# Side-chain swaps in a minibinder against a Bacteroidales glyoxalase

A tryptophan, set in a loop just after a histidine and an aspartate, is the most distinctive residue of this site on a glyoxalase from Bacteroidales. The binder is an 88-residue miniprotein. All structures and binding effects described here come from computation, and none from experiment.

Target sequence: MFGLEVCQNYGRNILFSCGLALQQNFDWLIGVPKEKVHKKSNNVEIVFEERDFDGFLQKLKGNSSIAFLGEVVEHDWGQRVIRFYDLDGHLIEVGEEMKMVIERFISNGMTLEEVSKRMDVSVDDLQKLLN

Starting binder: GDDDDDILELILDALKKFKKRGKKVIIVVVYQYDDGKYDFLVIVIYKDEDGNPVVAAVFAPDVKADDPDELRKIYRKLRLKAKAEFKS

This is the structural model for those sequences.
């Protein structure tokens, strides 16, 4: 059974946990028509992280069925990512694990405060990402 | 609502991907309105400390942004915040 809860209100935001996956009939969740999902894929991105990004990239490029959006790019916060479409037409982004990105800055001589400024991420959030 | 149904379909698809990969899944949805405002929804599917799958979200409604650079900054901030808050 899955847990869904409201975690944080970010200004006019509401963080929530969705009880639908854990508190409602699982058949309802599975029974949603697949064609409706495709109608909104161009404004939706599904994001994963890979510990071995280079190995993932090598495997991905070896699959001729993959429709790439573009080449590997580096976000301005220092994370390399690759974007492609799944078989359902959803935009997928796979990137380096954020802990590795932060650790790379630190190993290059930056303090956590300097990393905070470089990535525009609070020190508190950096510490959460490192754990 | 009709938008609520579409979000649930996206969650279902992401749960399938989560089951396949066993890794955290983040879904970013951007709604653009005629008055120049945006709604940003970031949904995170991850395992809690007990190993139970959890779905959580960060929702930033009524964001006004006049240029693409500002939109990219807001998008980045929401994604990184979601990753930080729901890592464990």
């Amino acid at each position: 059974m899955f847990g869904l809860e409201v975690c944080q209100n970010y200004g006019r935001n509401i963080l929530f946990s969705c009880g639908l996956a854990l508190q409602q009939n699982f058949d309802w969740l599975i029974g949603v028509p697949k064609e409706k999902v495709h109608k909104k894929s161009n404004n939706v991105e599904i994001v994963f992280e890979e510990r071995d990004f280079d190995g993932f990239l090598q495997k991905l490029k070896g699959n001729s069925s993959i429709a790439f959006l573009g080449e590997v790019v580096e976000h301005d916060w220092g994370q390399r990512v690759i974007r492609f479409y799944d078989l359902d037409g959803h935009l997928i982004e796979v990137g380096e694990e954020m802990k590795m990105v932060i650790e790379r800055f630190i190993s290059n001589g930056m303090t956590l405060e300097e990393v905070s400024k470089r990535m525009d991420v609070s020190v508190d959030d950096l510490q959460k990402l490192l754990n | 609502g009709d938008d609520d149904d579409d979000i649930l379909e996206l969650i279902l698809d992401a749960l399938k991907k989560f089951k396949k990969r066993g890794k955290k899944v983040i879904i970013v949805v951007v709604y653009q309105y005629d008055d120049g405002k945006y709604d940003f929804l970031v949904i995170v599917i991850y395992k809690d400390e007990d190993g139970n799958p959890v779905v959580a979200a960060v929702f930033a409604p009524d964001v006004k942004a006049d240029d693409p650079d500002e939109l990219r900054k807001i998008y980045r901030k929401l994604r990184l915040k979601a990753k930080a808050e729901f890592k464990s």

Each mutant is made from the current lead, the best design so far, and compared with it. The first lead is the starting binder, which has no reliable modelled placement on the target. Residues are the binder's unless identified as the target's.

## D3->E

D3->E leaves predicted binding about the same. The swap lengthens an acidic side chain in the first helix while keeping its charge. Neither version docks convincingly, so there are no contacts to compare, and the starting binder stays the lead.

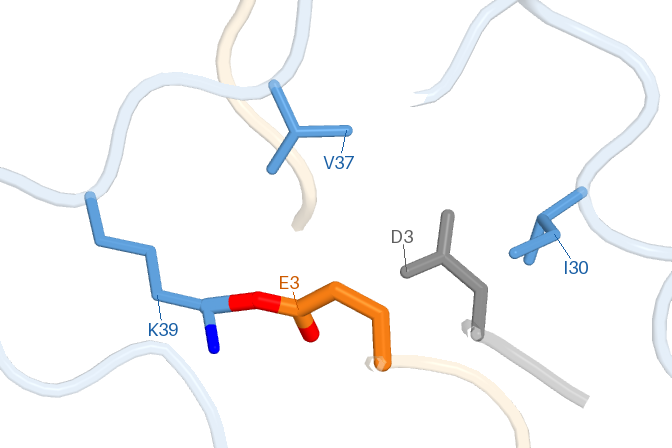
D3->E near target I30, V37 and K39, with the old binder overlaid on the new pose, the old side chain gray, the new one orange and target residues blue. These views use one predicted model apiece and draw its polar contacts as dashes; the text follows the consensus of the predictions, so the two can differ.

## I27->F + V28->M

I27->F + V28->M is predicted to impair binding. Two β-branched residues in the first strand give way to larger hydrophobic ones. The placement remains uncertain, so no contact explains the decline, and both swaps are dropped.

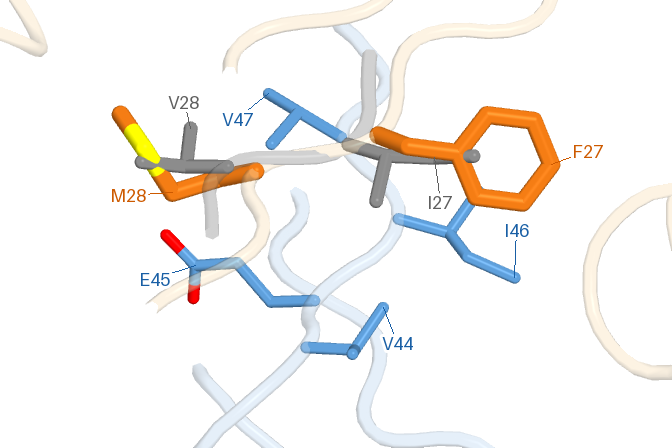
I27->F and V28->M beside target V44, E45, I46 and V47.

## Y75->F + K81->R

With Y75->F + K81->R, the prediction hardly moves. The second helix loses a hydroxyl and trades one positive side chain for another. These conservative swaps still yield no dependable pose and are not kept.

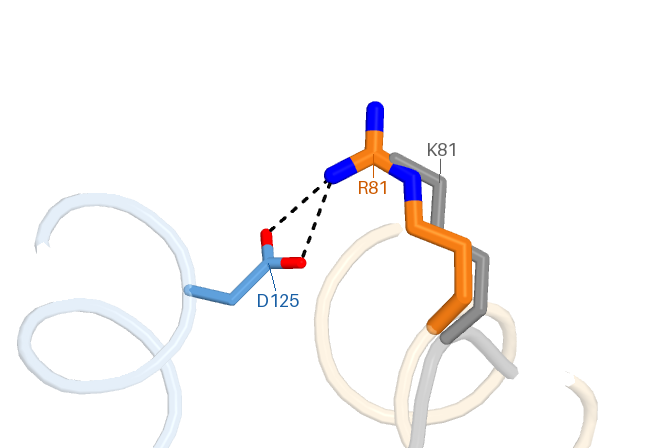
K81->R near target D125, with the old binder overlaid on the new pose.

## L10->Y + I27->V

L10->Y + I27->V comes out far ahead in the prediction and becomes the current lead. The binder now has a defined pose. Y10, in the first helix, lies against target V44, E45, I46 and H90 and hydrogen-bonds to the backbone of target L91. V27, in the first strand, only grazes target V44 to I46.

Tyrosine offers a broad ring tipped with a hydroxyl that can reach a backbone polar group, which leucine cannot do. That makes Y10 the likelier contributor, although the swaps are not tested separately.

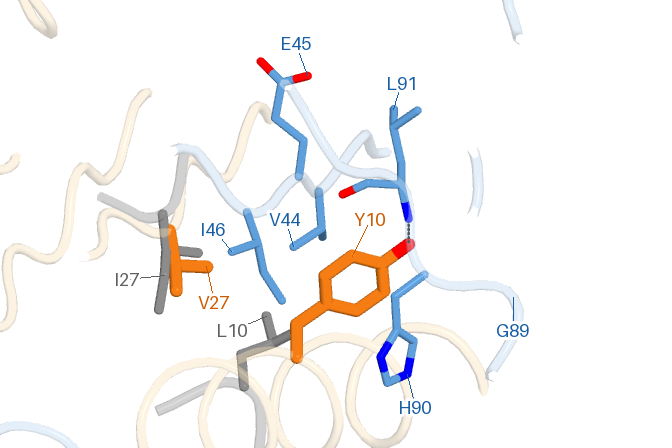
L10->Y and I27->V with target V44 to I46 and G89 to L91, the old binder overlaid on the new pose.

## K17->N + A84->W

Predicted binding weakens with K17->N + A84->W, and the lead is unchanged. In the first helix, K17 touches target I46 and forms a salt bridge with target D86; the shorter, neutral N17 touches target F48 instead. In the second helix, W84 adds target K128 to alanine's contacts with target D125 and L129. The pose shifts, taking I7 and I11 off target F26. Either the lost charge pair or the added bulk could be responsible.

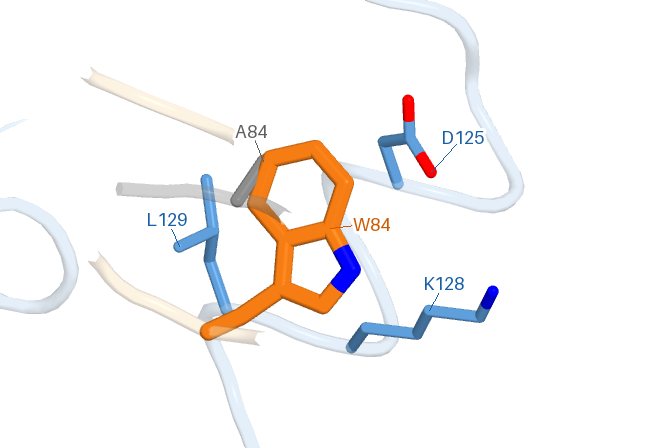
A84->W beside target D125, K128 and L129.

## I26->Y

I26->Y is predicted to improve binding and is carried forward. Both residues, in the first strand, rest against target V47 and pair with it backbone to backbone, so local contacts do not explain the gain. The pose shifts: K83 reaches target Q79 and M98, while contacts from I7, Y75 and R79 to target F26, E45 and V47, respectively, disappear. The larger ring may act by changing how the binder sits.

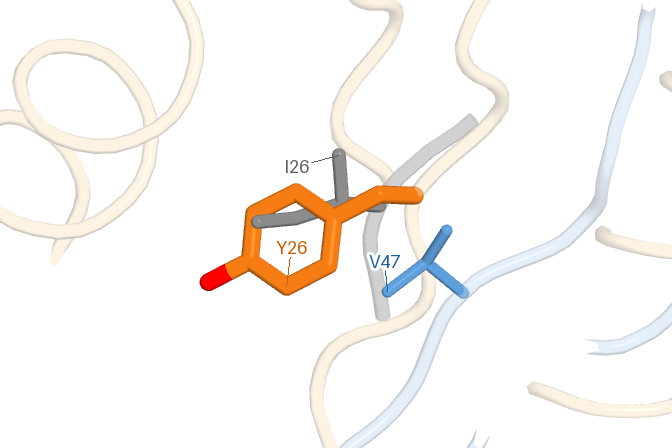
I26->Y next to target V47.

## L41->E + R72->M

L41->E + R72->M falls far behind in the prediction and is discarded. L41, in the second strand, contacts target L29, which glutamate scarcely reaches. In the second helix, M72 lies against target H75 and W77 but gives up arginine's salt bridge to target D76. As the pose moves, Y10 leaves target E45 and I46. A charge beside a leucine and a broken ion pair are both plausible costs.

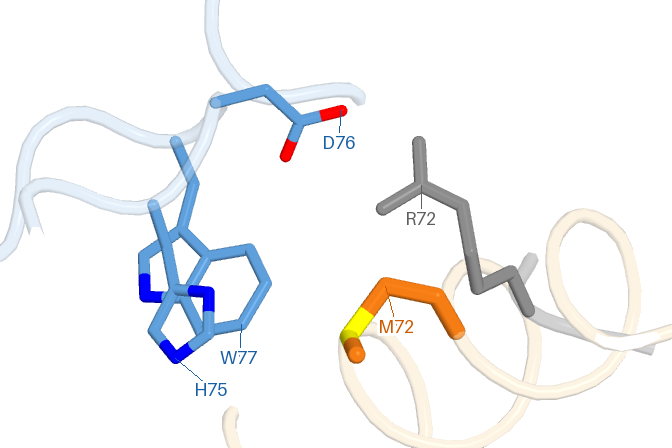
R72->M with target H75, D76 and W77.

## L8->A

L8->A makes no appreciable difference to predicted binding, so L8 stays. This first-helix leucine has no persistent target contact here, while alanine touches target Q23. The K77 salt bridge to target D120 and the K83 hydrogen bond to target Q79 both vanish, suggesting that neither is essential.

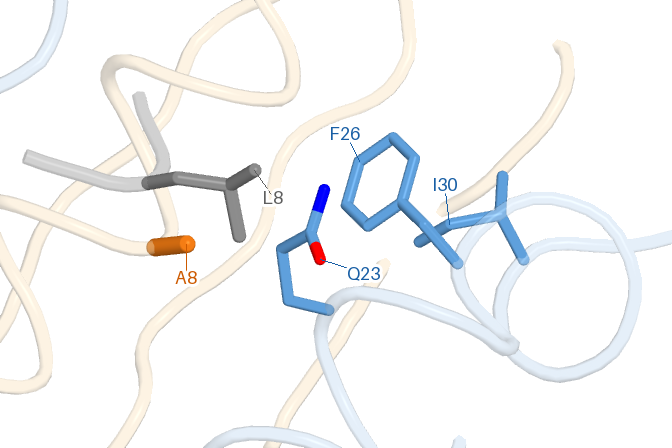
L8->A near target Q23, F26 and I30.

## Y10->F + A56->V

The prediction puts Y10->F + A56->V behind the current lead, which stands. F10 keeps the ring contacts with target V44, E45, I46 and H90, but loses target L91 and, lacking a hydroxyl, the hydrogen bond to it. In the third strand, V56 touches target N13 and L15, where alanine has no steady partner. The result fits a useful role for the hydroxyl, though the second swap and a shifted pose blur that reading.

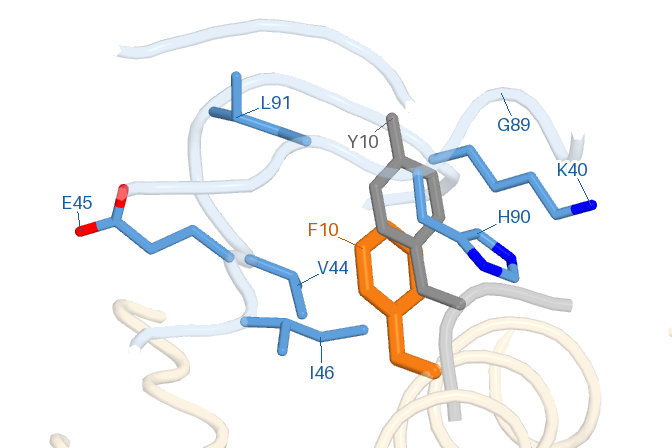
Y10->F among target K40, V44 to I46 and G89 to L91.

## L41->V + I43->F

L41->V + I43->F comes out level in the prediction and is not adopted. The shorter V41 loses target L29, while F43, on the same strand, reaches target F26 and L29, which isoleucine does not. I7 also regains target F26 in a shifted pose. One hydrophobic side chain may be covering for the other.

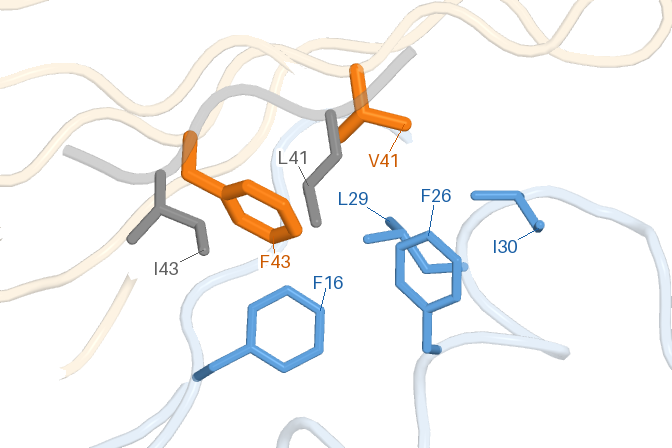
L41->V and I43->F with target F16, F26, L29 and I30.

## Y26->V

Y26->V is predicted to impair binding sharply, so tyrosine stays. Valine keeps both the backbone pairing and the contact with target V47. The pose shifts, however: Y75 and R79 recover the contacts they make when position 26 is isoleucine, and K17 leaves target I46. Tyrosine thus outperforms both β-branched residues in the prediction, perhaps through its effect on the overall seating.

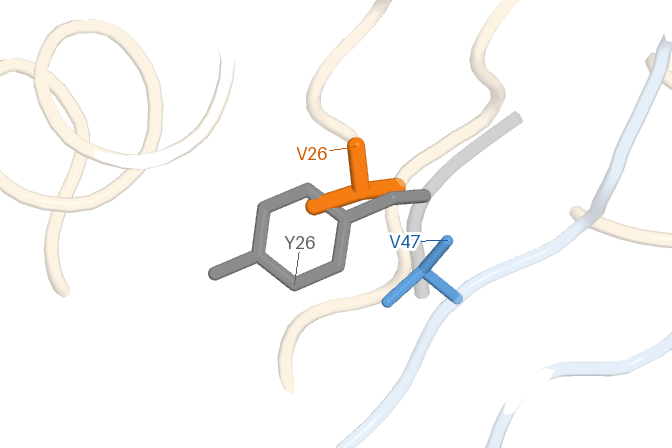
Y26->V next to target V47.

## Q32->E + V55->I

Predicted binding holds steady with Q32->E + V55->I, and the lead does not change. At the end of the first strand, E32 preserves glutamine's backbone pairing with target K40 and S41 and its hydrogen bond to target S41, and adds a salt bridge to target K40. In the third strand, position 55 trades target C18 for target L22. The new charge pair brings no evident net benefit.

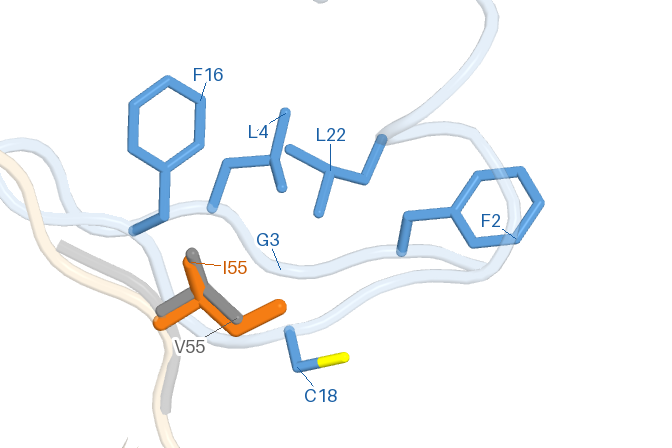
V55->I with target F2, G3, L4, F16, C18 and L22.

## V55->I

V55->I alone is also neutral in the prediction and is set aside. Isoleucine loses target C18 and only brushes target F16 and L22. The pose shifts, with D3 gaining a salt bridge to target K39 and R76 losing one to target D76. By inference, Q32->E is close to neutral in the preceding mutant too.

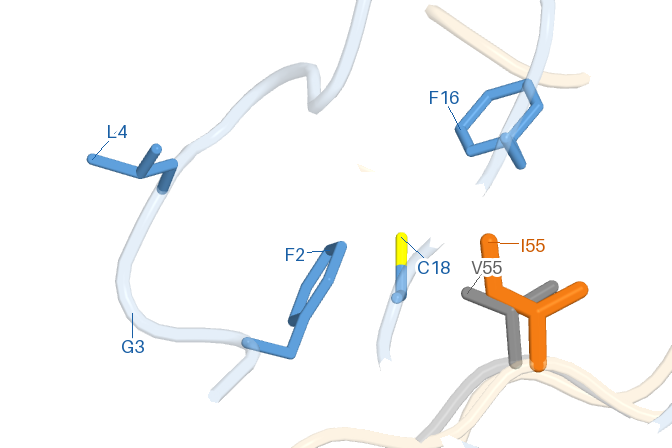
V55->I with target F2, G3, L4, F16 and C18.

## F59->T + L78->A

F59->T + L78->A neither helps nor hurts predicted binding noticeably, and is not retained. In the third strand, F59 touches target I14, whereas T59 touches target L29. Position 78, in the second helix, has no lasting target contact in either form. Neither large side chain appears indispensable.

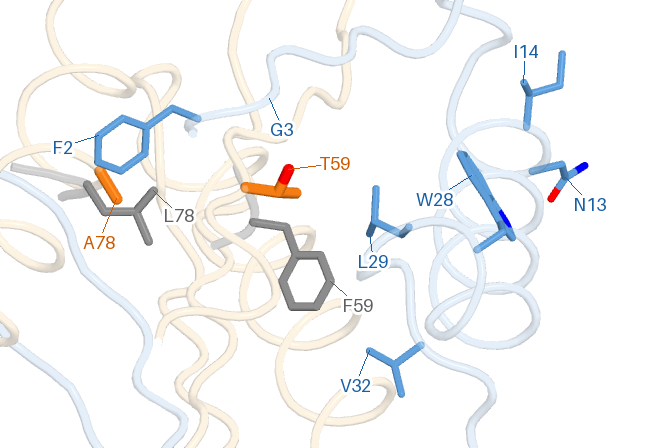
F59->T and L78->A with target F2, G3, N13, I14, W28, L29 and V32.

## L15->W + R21->S

L15->W + R21->S comes out behind in the prediction and is dropped. Both sit in the first helix, where position 15 makes no steady target contact either way. R21 lies along target F48, hydrogen-bonds to the backbone of target E49 and forms a salt bridge with target E50. Serine does none of this, and the pose shifts. Losing arginine's reach and charge is the likelier cause, though tryptophan could disturb the binder's own packing.

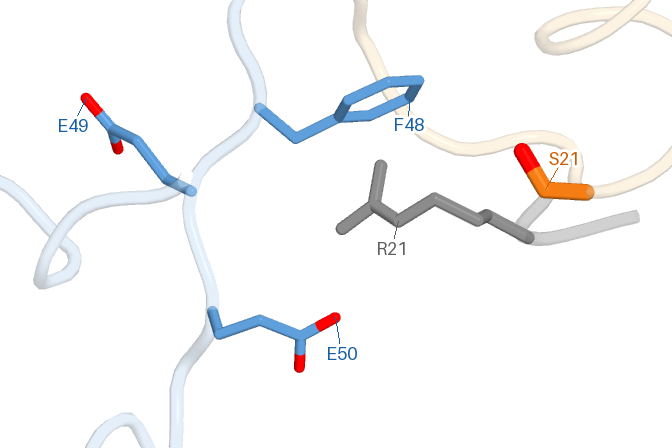
R21->S beside target F48, E49 and E50.

## D3->H + A14->V

A large predicted loss follows D3->H + A14->V, so the current lead remains. Position 3 moves from target N42 to target V37, while position 14 still touches target I46. In the shifted pose, Y10 loses target E45 and its hydrogen bond to target L91, and D13 leaves target I46. Valine, one helical turn from Y10, may wedge the helix away, but the histidine's share is unknown.

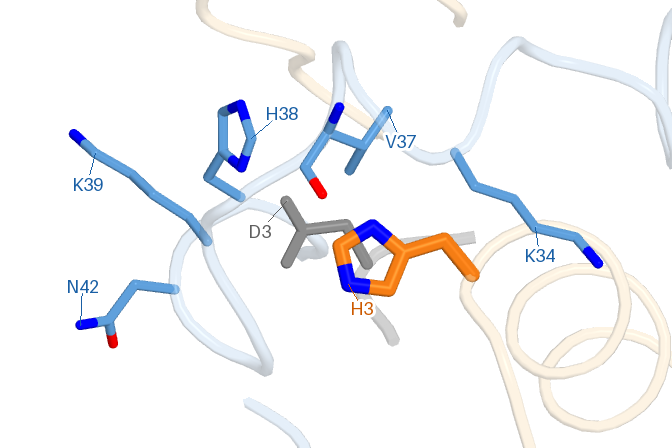
D3->H near target K34, V37, H38, K39 and N42.

## L41->Q

L41->Q is predicted to impair binding greatly and is not kept. Glutamine loses the contact with target L29, and the pose changes, separating Y10 from target E45 and D13 from target I46. This single swap isolates position 41. With glutamate also faring badly, and valine tolerated alongside F43, the area appears to need hydrophobic side chains.

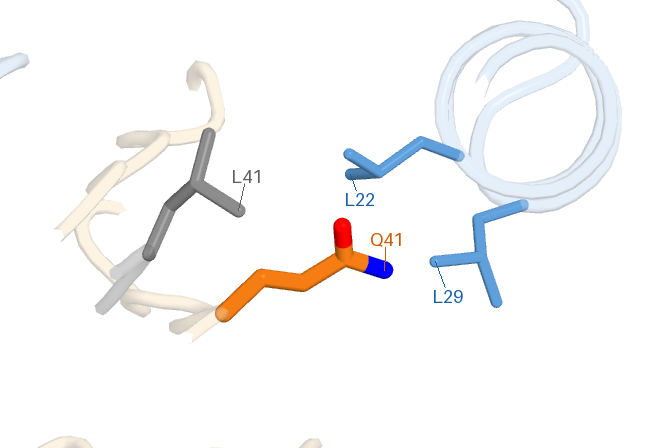
L41->Q near target L22 and L29.

## K23->F + A56->R

K23->F + A56->R lands far behind in the prediction, leaving the lead in place. Position 23, in a loop, has no steady target contact before or after. R56 reaches target V6, putting a charge beside a nonpolar residue, and the pose shifts. Both mutants that enlarge A56 lose ground, but each carries another swap, so the cause is unsettled.

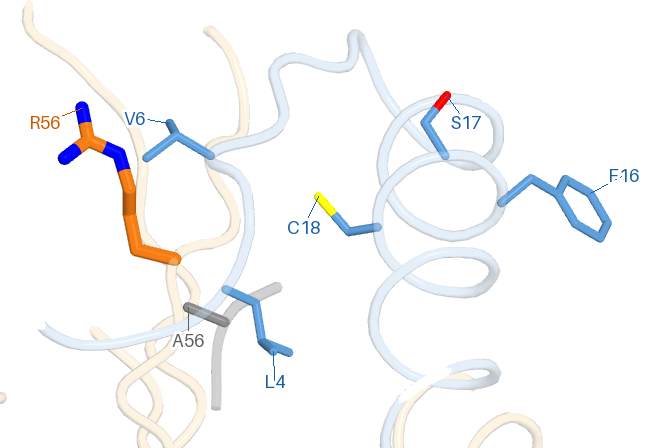
A56->R with target L4, V6, F16, S17 and C18.

## Y31->T + Q32->E

Y31->T + Q32->E is predicted to improve binding and takes over as the lead. In the first strand, Y31 rests against target K39 and N42; T31 keeps the lysine contact and hydrogen-bonds to the asparagine. E32 retains the backbone pairing and forms a salt bridge with target K40, but loses glutamine's additional hydrogen bond to target S41.

Small polar and acidic side chains suit this polar, lysine-rich stretch. Since Q32->E appears neutral earlier, the gain may come from threonine or from the combination.

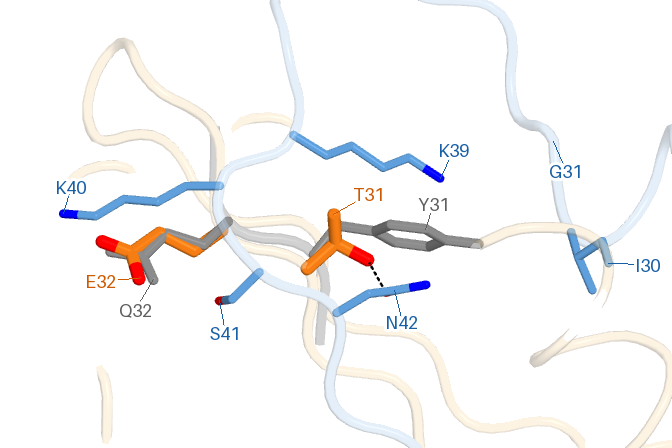
Y31->T and Q32->E with target I30, G31 and K39 to N42.

## The resulting design

The best design overall carries L10->Y + I26->Y + I27->V + Y31->T + Q32->E. It comes out far ahead of the starting binder in the prediction, with a confidently modelled interface.

Final binder: GDDDDDILEYILDALKKFKKRGKKVYVVVVTEYDDGKYDFLVIVIYKDEDGNPVVAAVFAPDVKADDPDELRKIYRKLRLKAKAEFKS

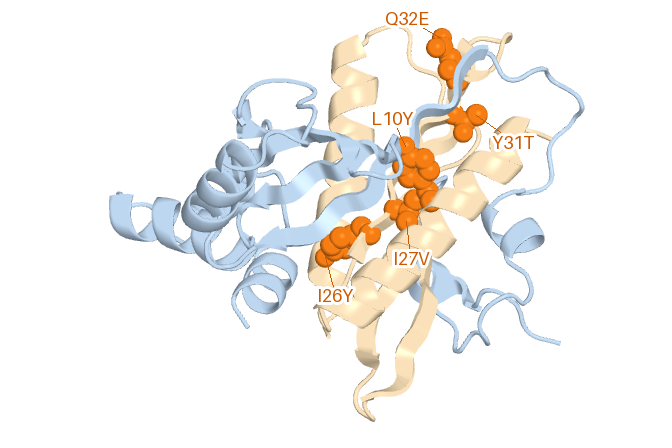
The whole final complex, with the target pale blue, the binder pale orange and side chains that differ from the start as orange spheres.

## What this target wants from a binder

The predictions favor a strand that pairs with the target's backbone, using positions 26, 28, 30, 32 and 34 along target V47 to H38. Tyrosine is preferred at 26. Threonine at 31 with glutamate at 32 suits target K39 to N42.

On the first helix, they favor tyrosine at 10, with its ring against target V44 to I46 and its hydroxyl available to the backbone of target L91. A small residue at 14 and long positive side chains at 17 and 21, facing target D86 and E50, also appear preferable, though these inferences rest on paired swaps.

Position 41 is best kept hydrophobic, near target L29 and I30. In the final model, the second helix meets target W77 through R76, R79 and L80, and pairs R79, K81 and K83 with target acids, although its individual contributions are largely untested.

The predictions argue most clearly against valine at 26 and polar residues at 41, and more tentatively against extra bulk at 14, 56 or 84. Several mutants gain contacts yet lose predicted binding, so a new contact is a poor reason to accept a swap that unseats the rest of the interface.